Side-chain swaps in a nanobody directed at a bacterial GIY-YIG domain-containing protein

Target, a bacterial GIY-YIG domain-containing protein: MDLHLKWHQPLSLTDDSANNGVYAVNLDPIPSTPGIYIFLRVHGATAECLYVGKANKLKERVKTQLNNSKLMQGIKNADAGKRRLLFGEFVPKKGQQQKNLLTIERTLIRHYLSIGDQLLNIKGTGLVKNSVSSERPVLKKFIPRVIYFEK

Starting nanobody: EVQLQASGGGFVQPGGSLRLSCAASGYSSLYTAMGWFRQAPGKEREFVSAINLINGDITYYADSVKGRFTISRDNSKNTVYLQMNSLRAEDTATYYCAPGLVLTENWRPEDVDYWGQGTQVTVSS

Here is the predicted structure of the unmutated complex.
């Protein structure tokens, strides 16, 4: 099965403390379609995924998450860098449905965990319990030190 | 160690050719695209071309360079190339390469999070 995402131009999160918020983003370019959204930080050549989410309606879900104080504060408290929002529309092929977004989300979460990103998704949840670990960190660019998998 | 080095610039006559190289390594795997931009004296930096870093099968070009410039990559060397043919005086600029989080058709300089050093291309009769 091949699940396809159409990614859009990333957006910047901006300070919203003047409106008693943490972050704001221009919602206009975000479609109200099914998809995946990613909060990330960018510091020069370094980029780190902070949160992966799925949505039946991307624009509406992002608007809701901007009001999620725990998530927004977690994004603010991450390491240095510009905060960006990346979003991709789910383009279903014949026989695919919105429930397949869960598979996409879980796959991306495990991918970013395996490359070492500090995801807010798994804080206190226990979503990822299975791993393969290696003791030879000199090999980490070839084999990550920890690879997460789903049984 | 992050490396982002554009090279291969020089002086060339109109109608001539140059090949630029961008050696890039050590940046995050979240960067999935590489782009070329250029800046002529007194002008703003503008998009030239972009390529998908995953397999190189998707490329975009600014209208001003379509049919004359070709972007490509060499997976074994982590190098992206810009072959510039049928060069014109208006192609004179400093050329920069930059990684992108997403491959899109309409890159803008404000969408770039990290710039490397540029290489000068001068097209003069």
């Amino acid at each position: 099965m091949d699940l396809h995402l159409k990614w859009h131009q990333p957006l910047s999160l901006t300070d919203d403390s003047a409106n008693n918020g943490v972050y704001a983003v221009n919602l206009d370019p975000i479609p109200s379609t099914p998809g995946i959204y990613i909060f990330l930080r960018v510091h020069g050549a370094t980029a780190e995924c902070l949160y992966v989410g799925k949505a039946n309606k991307l624009k509406e879900r992002v608007k809701t998450q901007l009001n999620n104080s725990k998530l927004m504060q977690g994004i603010k408290n991450a390491d240095a860098g510009k905060r960006r929002l990346l979003f991709g529309e789910f383009v279903p092929k014949k026989g695919q449905q919105q429930k397949n977004l869960l598979t996409i989300e879980r796959t991306l979460i495990r991918h970013y965990l395996s490359i070492g990103d500090q995801l807010l998704n798994i804080k206190g949840t226990g979503l990822v319990k299975n791993s393969v670990s290696s003791e030879r960190p000199v090999l980490k660019k070839f084999i990550p030190r920890v690879i997460y998998f789903e049984k | 160690e992050v490396q982002l080095q554009a090279s291969g610039g020089g002086f060339v006559q109109p109608g001539g050719s140059l090949r630029l190289s961008c050696a890039a390594s050590g940046y995050s795997s979240l960067y999935t695209a590489m782009g070329w931009f250029r800046q002529a004296p007194g002008k703003e930096r503008e998009f030239v071309s972009a390529i998908n870093l995953i397999n190189g099968d998707i490329t975009y070009y600014a209208d001003s360079v379509k049919g004359r410039f070709t972007i490509s990559r060499d997976n074994s060397k982590n190098t992206v190339y810009l072959q510039m043919n049928s060069l014109r005086a208006e192609d004179t600029a400093t050329y920069y390469c930059a990684p992108g989080l997403v491959l899109t058709e309409n890159w803008r300089p404000e969408d770039v999070d990290y710039w490397g050093q540029g290489t000068q291309v001068t097209v003069s009769s």

The site spans the target's W7–P10 stretch, its G44–A45 loop with the flanking strands, and nearby K82, R84, L86 and Y112. The binder's CDR1 lies along target G44–E48, while CDR3 covers W7, Q9 and P10 and reaches K82 and R84. Each chain is numbered sequentially, without an antibody numbering scheme, and all swaps are in the binder. Every structure and binding effect here is computed, not measured.

Candidate 1. If V102E, D113N and Y114F are engineered into the starting binder, the target is predicted to find it a looser partner. No reliable pose emerges. V102 originally sits against target W7, P10 and L86, a greasy setting for a carboxylate, and neutral asparagine cannot reproduce D113's salt bridges to target K82 and R84. Either could contribute.

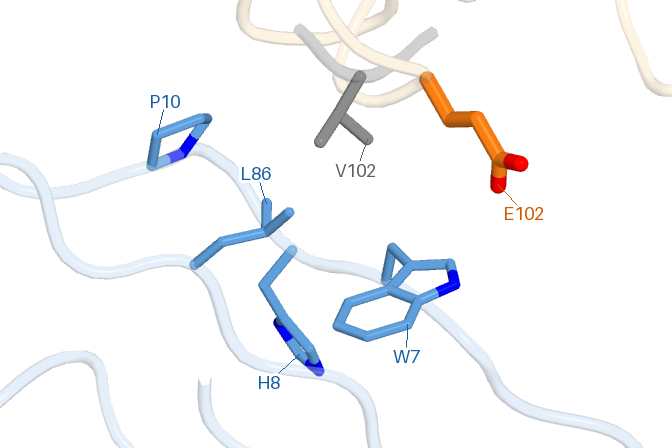
V102E overlaid on the earlier pose near target W7, H8, P10 and L86, with the old side chain gray, the new one orange and target residues blue. Only one of the repeated predictions is pictured each time, with dashes for its possible hydrogen bonds; a bond that most other predictions lack is treated as absent in the text.

Candidate 2. Carrying L30Y, the binder is expected to attach about as firmly. Tyrosine keeps leucine's contacts with target A47, E48 and Y112 and adds a hydrogen bond to D117, but binder S28 loses its hold on A47. Gain and loss may cancel, and the starting design remains the running best.

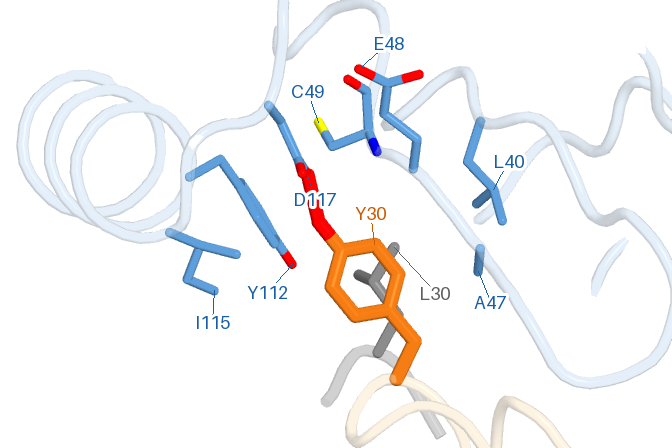
L30Y among target L40, A47, E48, C49, Y112 and D117.

Candidate 3. With Y27A and D111Q, the modelled binder holds the target less firmly. Alanine removes the ring resting on target A45, and glutamine lengthens and neutralizes a hydrogen-bond partner of target Q9. The new pose is too uncertain to separate these effects.

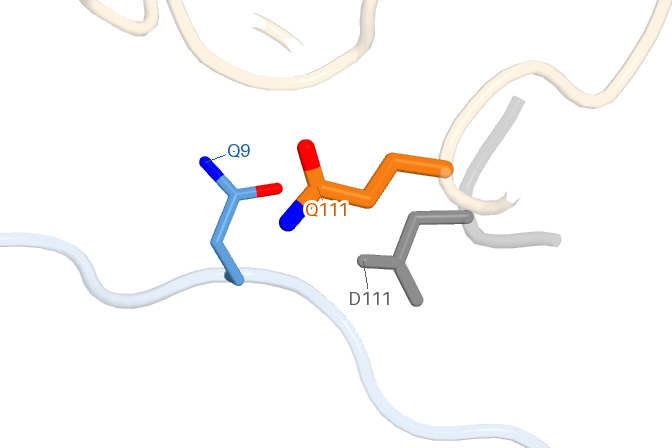
D111Q beside target Q9.

Candidate 4. L101F with D111F is predicted to make a looser partner, with no dependable placement. A rigid ring may fit poorly where L101 meets target P10 and L40, and phenylalanine cannot supply D111's side-chain hydrogen bond to target Q9.

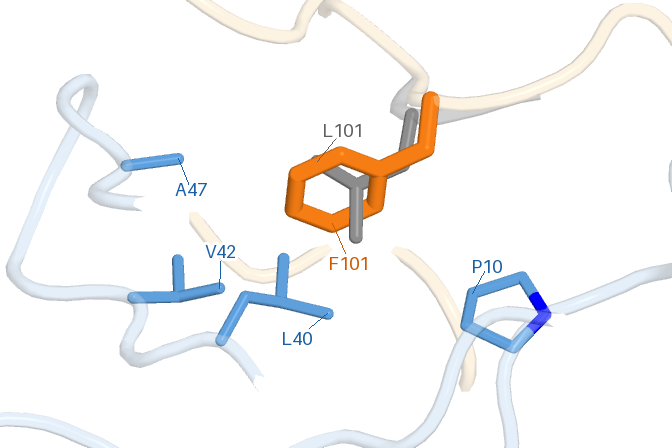
L101F near target P10, L40, V42 and A47.

Candidate 5. Carrying Y27H and Y114T, the binder is expected to attach less firmly. Both tyrosines lean on target A45, and Y114 also on G44. Smaller replacements may leave this loop poorly covered, although the new contacts are unresolved.

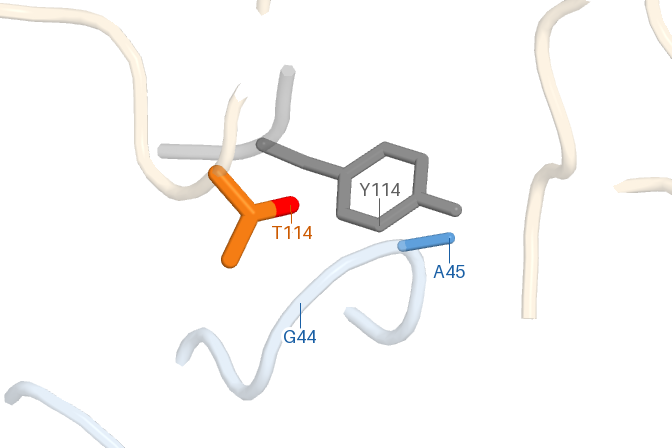
Y114T superimposed on the earlier pose at target G44 and A45.

Candidate 6. With Y31V alone, the computed hold weakens and the pose becomes uncertain. Y31 lies against target A45 and hydrogen-bonds to the G44 backbone. Short, branched valine lacks both ring and hydroxyl, so either loss could matter.

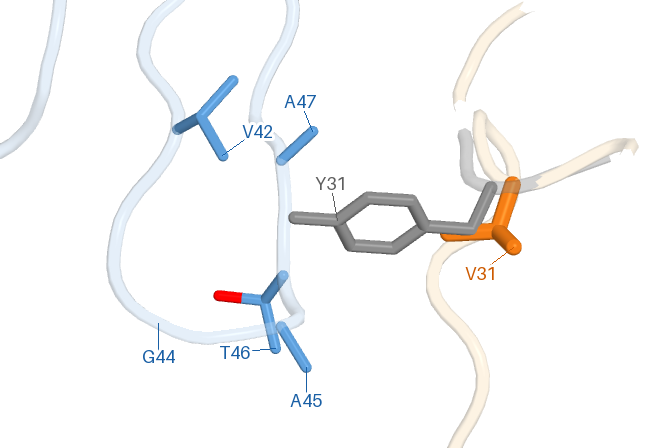
Y31V beside target V42 and G44–A47.

Candidate 7. If Y27W is introduced, the target is predicted to find the binder a tighter partner. Tryptophan covers target G44 as well as A45, and a broad, flat ring plausibly suits a loop whose small residues leave the backbone accessible. Binder Y31 gains contact with target A47, while Y114 draws back from the loop. This becomes the running best.

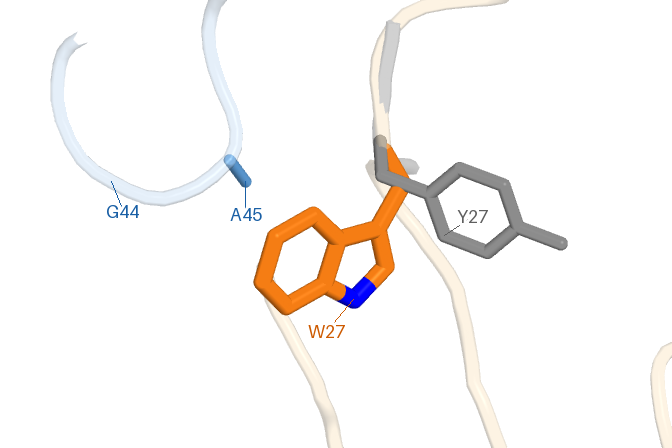
Y27W at target G44 and A45.

Candidate 8. Carrying S28T, L30F and V102F, the binder is expected to attach far less firmly. S28 ordinarily hydrogen-bonds to the backbone of target A45 and A47, L30 touches A47, E48 and Y112, and V102 nestles against W7, P10 and L86. All the replacements add bulk, but without a credible pose no particular clash can be blamed.

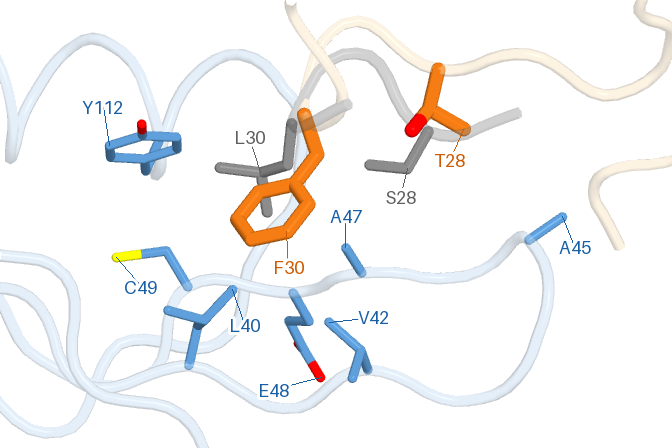
L30F and S28T overlaid on the earlier pose near target L40, A45, A47 and Y112.

Candidate 9. With D111E, D113N and Y114Q, the modelled hold is much weaker, and the binder finds no settled position. Y114 only grazes target G44 in the running best, so the likelier costs are a longer side chain facing target Q9 and the loss of D113's charge opposite target R84.

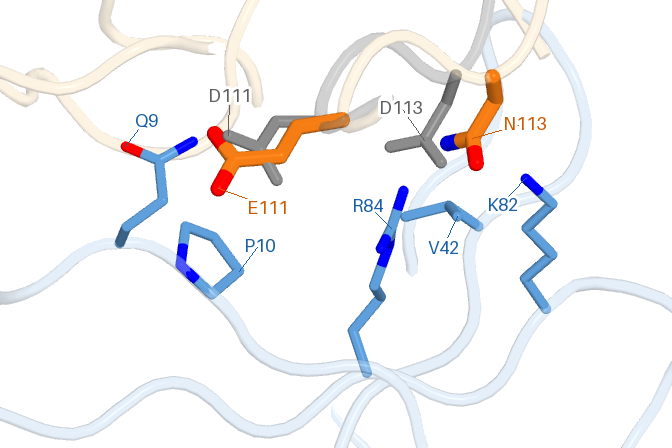
D111E and D113N superimposed on the earlier pose near target Q9, V42, K82 and R84.

Candidate 10. G26S, V102F and N106I together are predicted to make a far looser partner, again without a trustworthy pose. G26 and N106 merely brush target A45 and Q9, respectively. Crowding by F102 against target W7, P10 and L86 would also fit candidate 8, though replacing glycine could disturb CDR1 itself.

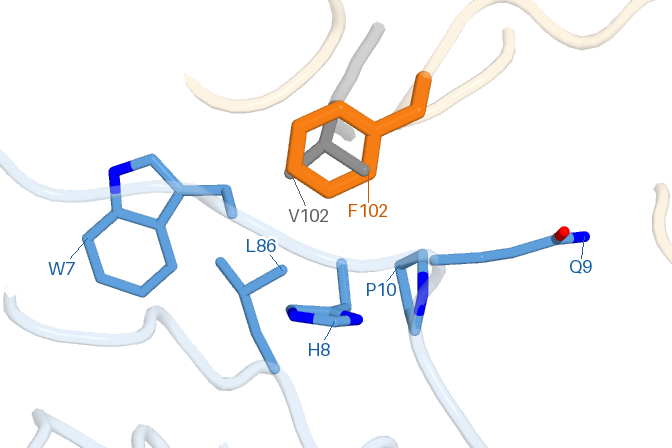
V102F near target W7–P10 and L86.

Candidate 11. Carrying Y31F, L101I and L103V, the binder is expected to attach far more firmly. F31 stays against target A45 and A47 but gives up the G44 hydrogen bond, suggesting that the ring matters more than the hydroxyl. I101 keeps target P10 and L86 while releasing L40, V42 and R84, and V103 just reaches Q9.

Elsewhere, binder I54 and N55 in CDR2 engage target W7, through packing and a backbone-directed hydrogen bond respectively, and V102 trades target P10 for H8. Binder W27 and L30 lose target G44 and E48. The binder seems to reseat toward W7, which may explain the gain, though no single swap can be credited. All three enter the running best.

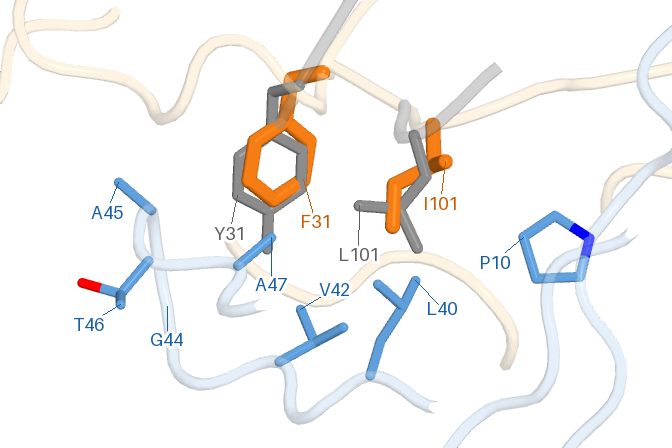
L101I and Y31F near target P10, L40, V42 and G44–A47.

Candidate 12. With S28T and L30V, the modelled binder holds the target far less firmly. T28 still touches target T46 but loses serine's hydrogen bonds to A45 and A47, and the shorter V30 keeps A47 without reaching Y112. Binder W27 and F31 also lose contacts, while Y114 regains target A45. Threonine's extra methyl may prevent CDR1 from lying close to the target backbone.

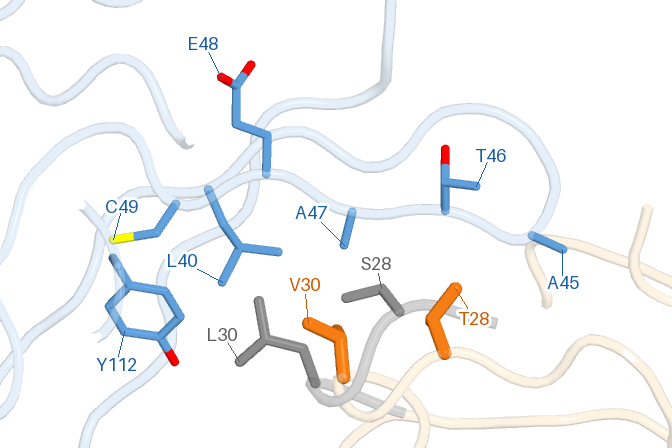
L30V and S28T near target L40, A45–C49 and Y112.

Candidate 13. If L30F and I58D are engineered in, the target is predicted to find a tighter partner. F30 retains target A47 and Y112 and adds L40, C49 and L86, filling a hydrophobic patch, although binder F31 leaves A47. Position 58 in CDR2 makes no lasting contact before or after, so the ring is the likelier cause, though it is not tested alone. Candidate 8 may therefore reflect its other swaps or its different background. Both swaps join the running best.

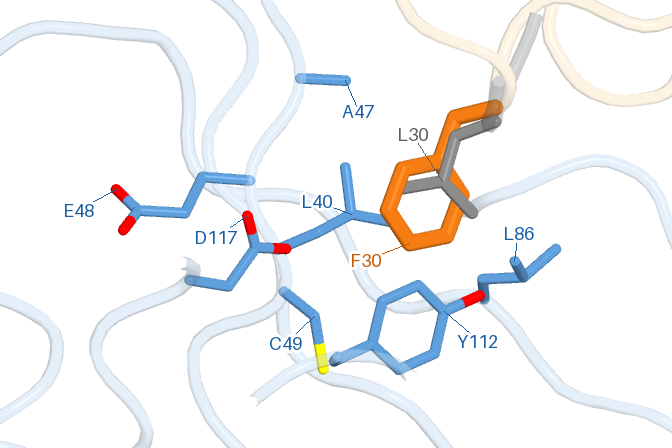
L30F among target L40, A47, C49, L86 and Y112.

Candidate 14. Carrying S28T, I54L and Y114V, the binder is expected to attach far less firmly, and its placement is unresolved. The swaps alter residues that contact target A45–A47, W7 and G44, respectively. S28T now recurs in three large predicted losses, which makes it suspect, although it always has company.

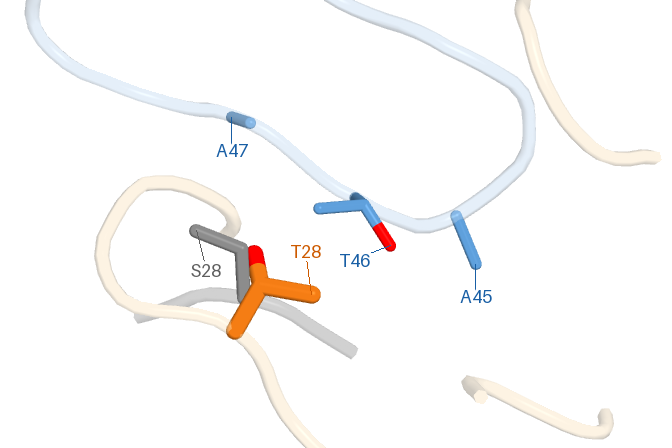
S28T beside target A45, T46 and A47.

Candidate 15. With F31Y and V102A, the computed hold is weaker. Y31 restores the hydrogen bond to target G44. A102 forms a backbone hydrogen bond with target Q9 but loses valine's packing against W7, H8 and Q9. The added polar contacts apparently do not make up for that packing, and neither swap is kept.

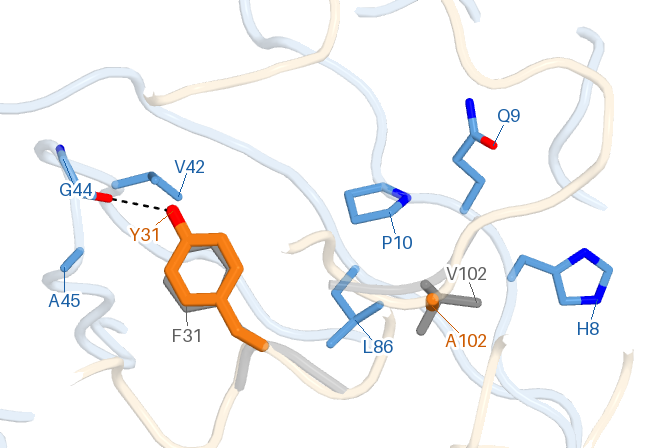
V102A and F31Y near target H8–P10, G44, A45 and L86.

Candidate 16. T104D is predicted to make a looser partner. T104 hydrogen-bonds to target Q9 through both backbone and side chain, whereas aspartate keeps only the backbone bond. The missing hydroxyl, and perhaps an unpaired charge, probably account for the decline.

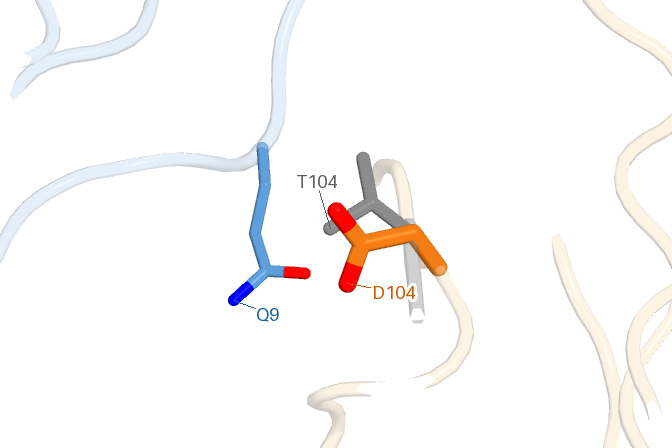
T104D beside target Q9.

Candidate 13 is the overall best, carrying Y27W, L30F, Y31F, I58D, L101I and L103V. It has a confidently modelled interface and is predicted to bind far better than the start.

Final nanobody: EVQLQASGGGFVQPGGSLRLSCAASGWSSFFTAMGWFRQAPGKEREFVSAINLINGDDTYYADSVKGRFTISRDNSKNTVYLQMNSLRAEDTATYYCAPGIVVTENWRPEDVDYWGQGTQVTVSS

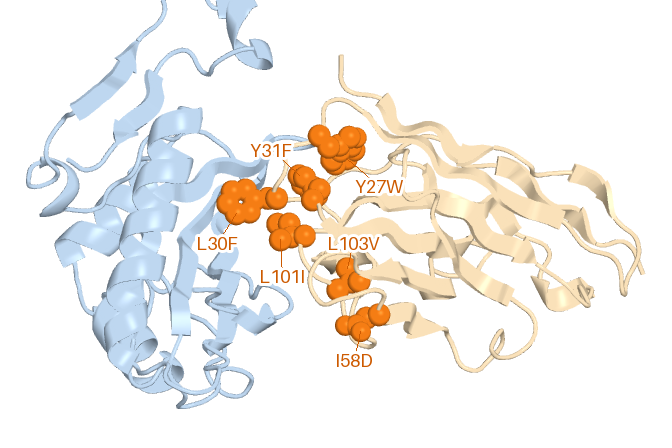
The final complex, with the target pale blue, the binder pale orange and side chains that differ from the start as orange spheres.

The predictions favor aromatic CDR1 side chains around a small anchor: tryptophan at 27 and phenylalanine at 31 over target A45, phenylalanine at 30 in the patch formed by target L40, A47, C49, L86 and Y112, and serine at 28 bonding to the target backbone. In CDR3 they favor branched hydrophobes, with I101 against target P10 and L86 and V102 against W7–Q9, alongside T104's hydroxyl for target Q9 and D113's negative charge for target R84. Binder I54 and N55 complete the interface at target W7.

The clearest swaps to avoid are Y31V and T104D, each predicted to weaken binding on its own. Evidence from combined swaps also argues against threonine at 28, smaller residues at 27 or 30, a charged, bulky or truncated residue at 102, and replacing D111 or D113. An added hydrogen bond appears to offer little here when it comes at the expense of close packing.